# A nanobody against a BlaI/MecI/CopY family transcriptional regulator

The target, from a Calditrichota bacterium: MAKKDITLSEQQMEIMRVLWRGGEATVQDVREALSKDKPLATTTVATMLSRLEKRGIIDHKTDERQYVYFPLVSENEVRRSMVKDLVSNVFRGDFAALMSHLVKESEIDPDDLESLKQMIDEQEKKEDQQ

The starting nanobody, numbered sequentially like the target: QVQLQESGGGLVQSGGSLRLSCAASRNILKFYAMGWYRQAPGNQRELVASIDRDGDTYYVDSVKGRFTISRDIAENTVYLQMNSLNPEDTAVYYCKGVERSGRSADSYWGKGTQVTVSS

Computed backbone of the complex, before any changes:
Amino acid sequence: MAKKDITLSEQQMEIMRVLWRGGEATVQDVREALSKDKPLATTTVATMLSRLEKRGIIDHKTDERQYVYFPLVSENEVRRSMVKDLVSNVFRGDFAALMSHLVKESEIDPDDLESLKQMIDEQEKKEDQQ
Amino acid sequence: QVQLQESGGGLVQSGGSLRLSCAASRNILKFYAMGWYRQAPGNQRELVASIDRDGDTYYVDSVKGRFTISRDIAENTVYLQMNSLNPEDTAVYYCKGVERSGRSADSYWGKGTQVTVSS
Repeated sequence: MAKKDITLSEQQMEIMRVLWRGGEATVQDVREALSKDKPLATTTVATMLSRLEKRGIIDHKTDERQYVYFPLVSENEVRRSMVKDLVSNVFRGDFAALMSHLVKESEIDPDDLESLKQMIDEQEKKEDQQ
Repeated sequence: QVQLQESGGGLVQSGGSLRLSCAASRNILKFYAMGWYRQAPGNQRELVASIDRDGDTYYVDSVKGRFTISRDIAENTVYLQMNSLNPEDTAVYYCKGVERSGRSADSYWGKGTQVTVSS
């Protein structure tokens, strides 16, 4: 599947995380997961799911007497789309500018920086061993 | 016809460890989500941990830091390493896989393996 421009609201991301974690979910499953912070009506959750379905982000099947929703996009597809939008719209397409911003503005904690350095080193080793 | 077979359950003392295995009859990368669920007597089955095709993991809060889900793609097997077990972890543990087929999703369950943690 070619990349898509997929922008999700915070609440839509919460719904998608429920779907990705289990691979599928009923309206009740989503309602229970979202109601940790505040209670939501079943009809409100159903409307949220319907909106995602209309966009082609999720679809459903019928199991016994209820809809079971499943994702049509992966978490990585959404992450790639939203990171690409951030780089394009805020950093003028300059990925190095994003990285420099995170480092210079103390937006990255030292443990995460060390983890990132290790990831870069591992990637360089793999390419050298080819 | 997909088959999932759990193993590795048993009786263990509180504070102990167990490793559960879930062997699949097909390439586990065909599942876009695989996970472990558990069901204690009188309770509904609950998600414990999952791993997606990309290797991203999820854990319910009650097991974070104690349980680790992993996989061996070459062996078509998903694992649940369970450390620092307590009696509240006592349940039947089930493996689940979810596969998408066009506009549908099919889910498959193992038969379960009993984990009993004595105090």

All structures and outcomes below were predicted by computer, and none was tested in the laboratory.

## 1. R103Y

The binder's R103, in CDR3, formed a salt bridge with target D59. With tyrosine there, the design was expected to be a stronger binder and became the parent sequence. Y103 only grazed target D59 and F70, and binder R100 stopped packing against target L72. These contacts did not explain the gain, though an aromatic ring may have suited the surface near F70.

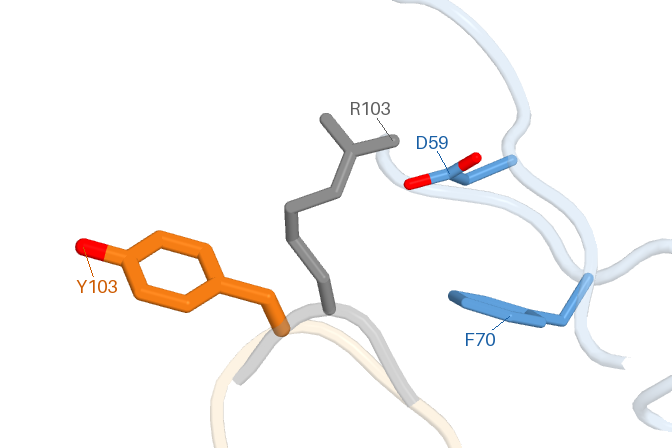
R103Y beside target D59 and F70, with the old side chain in gray, the new in orange and target residues in blue. In every panel, a dashed line is a polar contact in that particular model; the text goes by what most predictions agree on, which may be fewer bonds.

## 2. S50D and D56Q

In CDR2, S50 hydrogen-bonded to the backbone of target R21, while D56 brushed target R79. The double edit was expected to give a far weaker binder and was discarded. No reliable binding pose emerged. Aspartate cannot donate a hydrogen bond as serine can, but either edit could have been responsible.

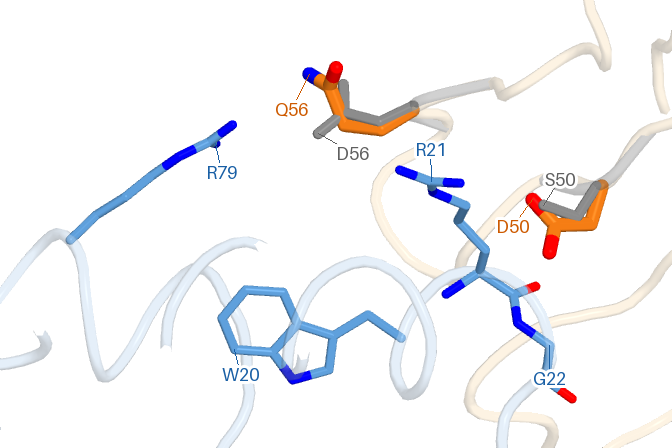
S50D and D56Q, overlaid on the parent's pose, near target W20, R21, G22 and R79.

## 3. Y58E and V98N

Y58, in CDR2, packed against target R21 and hydrogen-bonded to it, and V98, in CDR3, rested on target G23. A much weaker binder was expected, and the parent sequence stayed. The pose became uncertain, perhaps because both edits replaced packing surfaces with strongly polar groups.

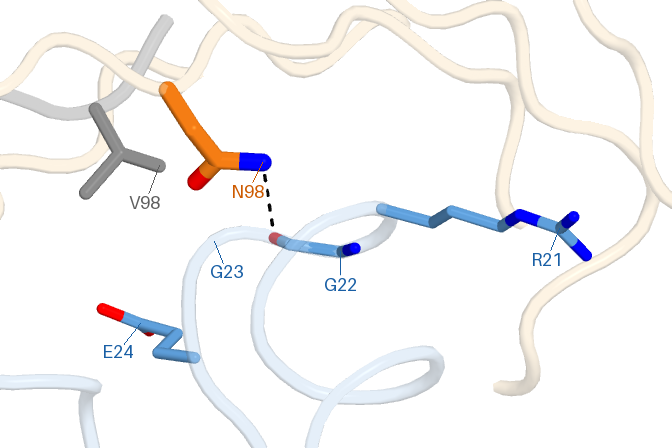
V98N near target R21, G22, G23 and E24.

## 4. Y58G

This step removed the Y58 side chain, which lay against target R21, and changed nothing else. The variant was expected to be a far weaker binder and was dropped. It could not be placed reliably, suggesting that tyrosine anchored the interface. Its ring can cover an arginine side chain while its hydroxyl forms a hydrogen bond, and glycine offers neither.

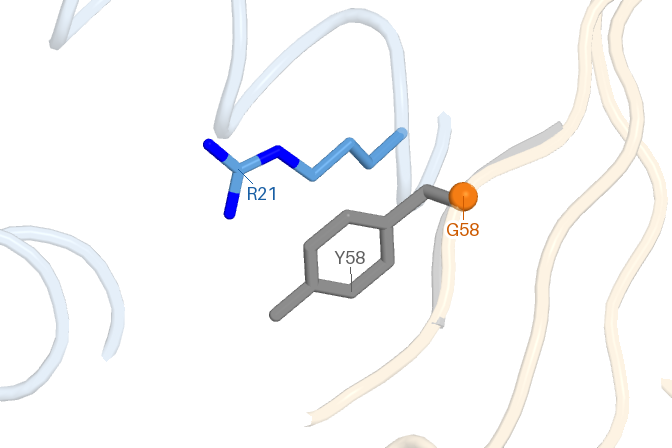
Y58G, overlaid on the parent's pose, opposite target R21.

## 5. Y58K and D106Y

The same partner of target R21 was edited together with CDR3's D106, which had only slight contact with target K61. The pair was set aside as a much weaker predicted binder, with no convincing pose. Lysine lacked the ring and would have faced a like charge, although D106Y may also have contributed.

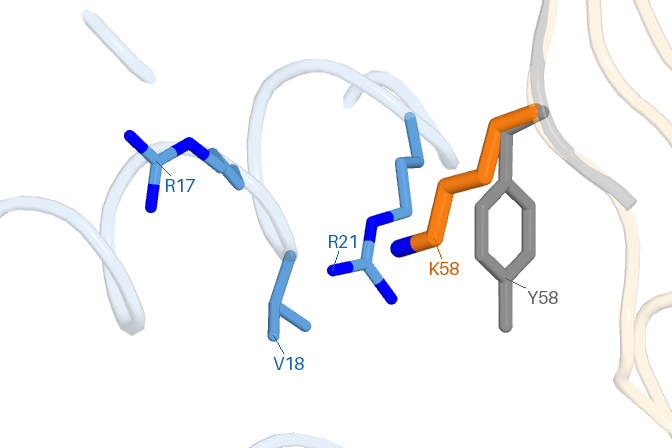
Y58K, overlaid on the parent's pose, near target R17, V18 and R21.

## 6. S104L

S104, in CDR3, lightly touched target K61 and F70. Leucine was expected to make a far weaker binder and was not kept. L104 held no lasting contact, while binder Y32 gave up its hydrogen bond to the target's G23 backbone and instead packed against and hydrogen-bonded to target W20. The added bulk may have shifted how the loops sat.

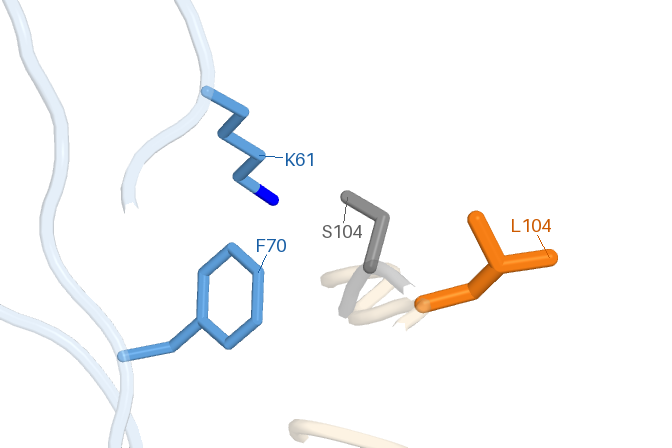
S104L beside target K61 and F70.

## 7. D54M and V98Q

D54, in CDR2, hydrogen-bonded to target N76, and V98 lay against target G23. Expected to be a much weaker binder, this variant was also left behind. Its placement was unresolved. Methionine would have forfeited the hydrogen bond and glutamine might have fitted poorly over glycine, but their effects could not be separated.

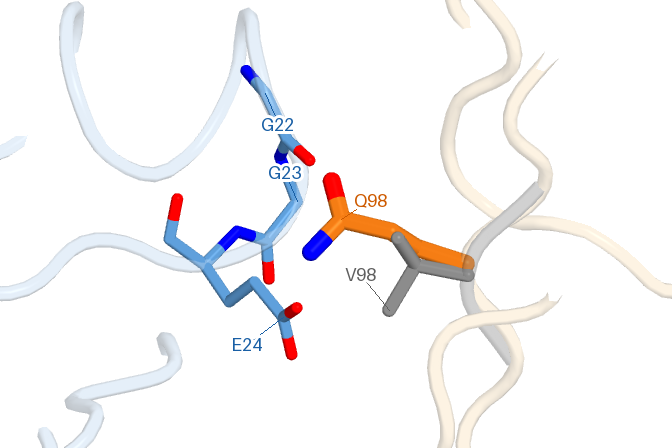
V98Q, overlaid on the parent's pose, near target G22, G23 and E24.

## 8. D52S

D52, in CDR2, sat close to the like charge of target E75. The serine variant was expected to be a far weaker binder, so aspartate remained. No dependable pose was found. Relieving repulsion would ordinarily help, and the contacts left this result unexplained; D52 may have supported the loop's shape.

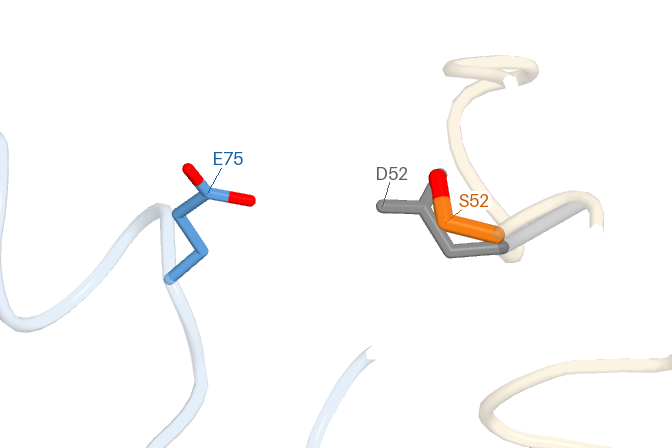
D52S, overlaid on the parent's pose, near target E75.

## 9. S104Y and S107E

Within CDR3, S104 skimmed target K61 and F70, and S107 hydrogen-bonded to target E24. Together the edits were expected to yield a much weaker binder, and neither was retained. The complex lacked a credible arrangement. Glutamate could have repelled E24, while tyrosine, like leucine earlier, may have been too bulky at 104.

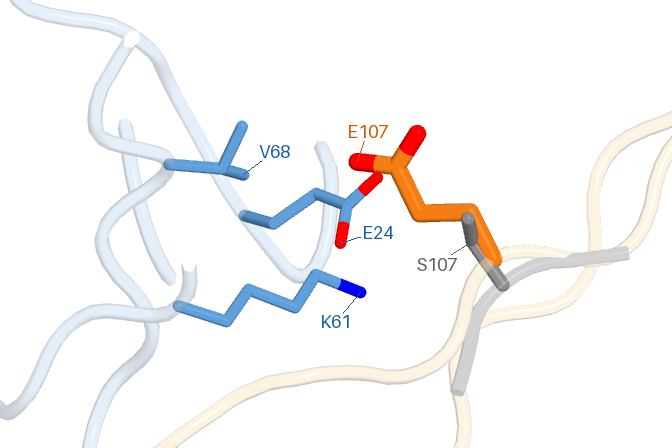
S107E, overlaid on the parent's pose, near target E24, K61 and V68.

## 10. V98E and Y103R

V98 packed against target G23, and Y103 grazed target D59 and F70. This combination, a far weaker binder by prediction, was rejected. Its pose was unreliable. Besides undoing the first step, it put an acid near target E24, where repulsion was plausible.

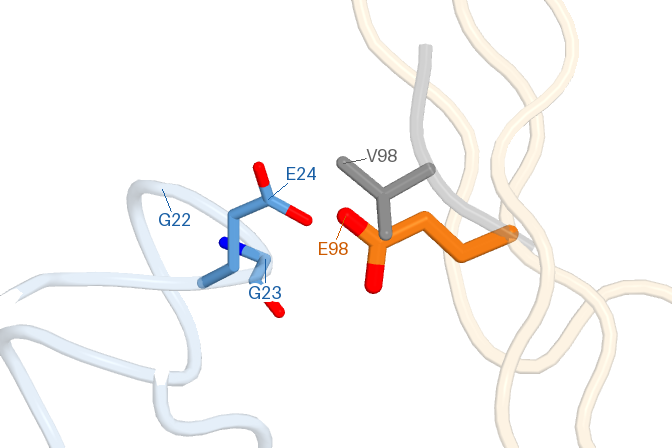
V98E near target G22, G23 and E24.

## 11. A33E and Y103E

A33, in CDR1, faintly touched the target from W20 to G23, while Y103 lay by target D59 and F70. The two glutamates were expected to make a much weaker binder and were discarded. No trustworthy pose resulted. One charge might have been partly buried against backbone, and the other might have repelled D59.

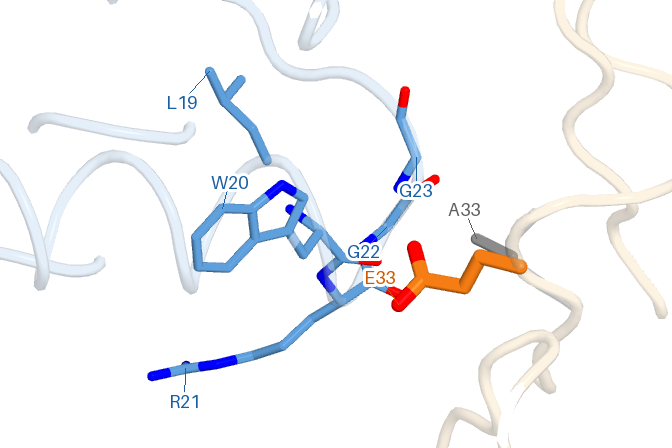
A33E, overlaid on the parent's pose, near target L19 through G23.

## 12. R100N

R100, in CDR3, hydrogen-bonded to the backbone of target P71. With asparagine, a far weaker binder was expected, and arginine was kept. The variant had no well-defined pose, possibly because the shorter side chain could not reach that backbone.

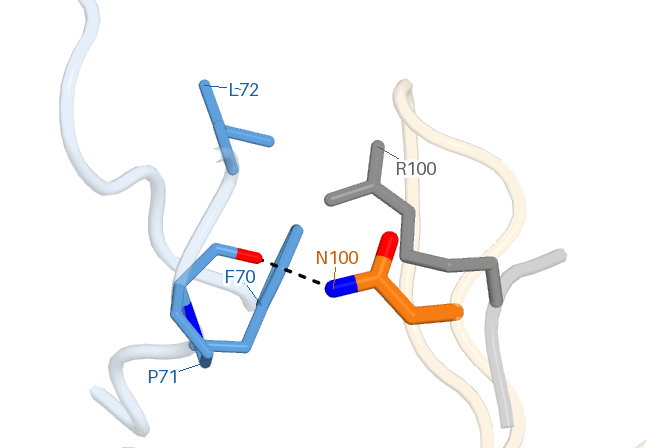
R100N near target F70, P71 and L72.

## 13. A33Y and V98T

Both A33 and V98 faced the target's turn around G23, alanine loosely and valine closely. The edited design was expected to be a much weaker binder and went no further. Its position on the target was uncertain. Tyrosine may have crowded the turn, or threonine's hydroxyl may have spoiled valine's nonpolar contact.

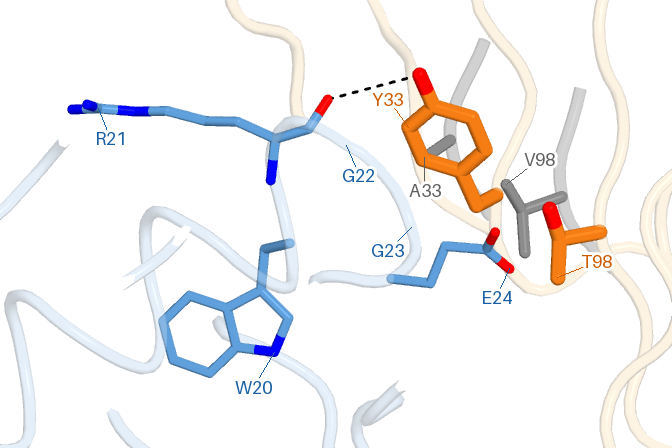
A33Y and V98T near target W20 through E24.

## 14. D52F and Y58N

In CDR2, D52 neighbored target E75, and Y58 engaged target R21. The expectation was again a far weaker binder, leaving the parent sequence unchanged. No reliable complex emerged. Single edits at both positions had already fared badly, so losing either original residue might have sufficed.

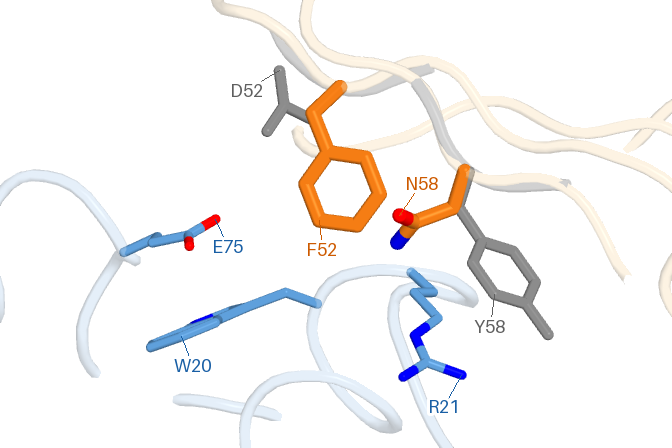
D52F and Y58N, overlaid on the parent's pose, near target W20, R21 and E75.

## 15. D56T

D56 made only glancing contact with target R79. Threonine was expected to give a weaker binder and was not adopted. T56 had no persistent target contact, suggesting that even loose attraction between aspartate and arginine had been useful.

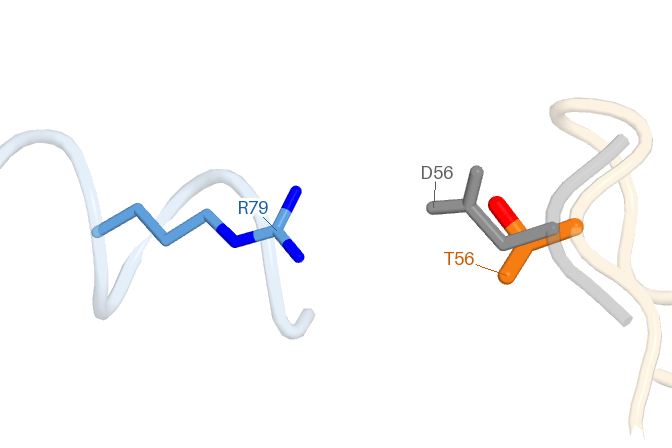
D56T near target R79.

## 16. A33V and A105P

A33 brushed target W20 through G23, while CDR3's A105 packed against target F70 and made a backbone hydrogen bond to target K61. This design was expected to be a stronger binder, and both edits were kept.

V33 lightly touched R21 through G23, and P105 preserved alanine's contacts. Elsewhere, binder Y103 now packed against and hydrogen-bonded to target D59, and framework Q44 met target Q28. Binder Y32 lost its hydrogen bond to G23 and its packing on P71, and binder D52 no longer lay close to E75. Proline may have stiffened CDR3, or valine may have adjusted the fit; neither was tested alone.

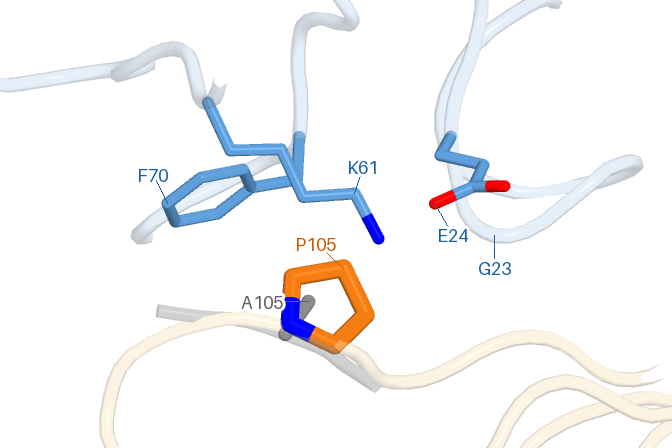
A105P near target G23, E24, K61 and F70.

## What the predictions favored

The best design carried A33V, R103Y and A105P. It was expected to be a far stronger binder than the start, although its modelled interface was only moderately certain.

Its sequence: QVQLQESGGGLVQSGGSLRLSCAASRNILKFYVMGWYRQAPGNQRELVASIDRDGDTYYVDSVKGRFTISRDIAENTVYLQMNSLNPEDTAVYYCKGVERSGYSPDSYWGKGTQVTVSS

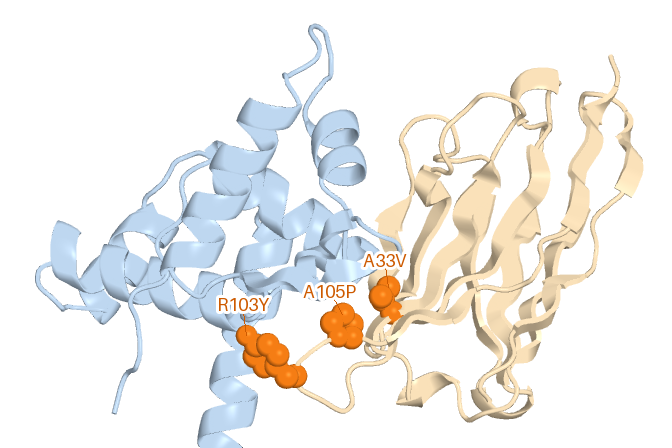
The final complex, with the target in pale blue, the binder in pale orange and the changed side chains as orange spheres.

Around target R21, the predictions favored aromatic Y58, accompanied by binder L47 against the arginine and S50 hydrogen-bonded to its backbone. Small nonpolar residues at binder positions 33 and 98 appeared to suit the turn at G23, though both were edited only in pairs. Target E24 was met by the positive charge of K96 and the hydroxyl of S107.

Target F70 gathered much of CDR3: long R100, which also reached the P71 backbone; aromatic Y103, which also engaged D59 and L72; small S104; and P105, whose backbone bonded to K61.

The predictions disfavored removing the ring at 58, shortening R100, enlarging S104, or replacing the aspartates at 52 and 56. With less certainty, they also argued against bulky or polar groups over G23 and new acids facing E24 or D59.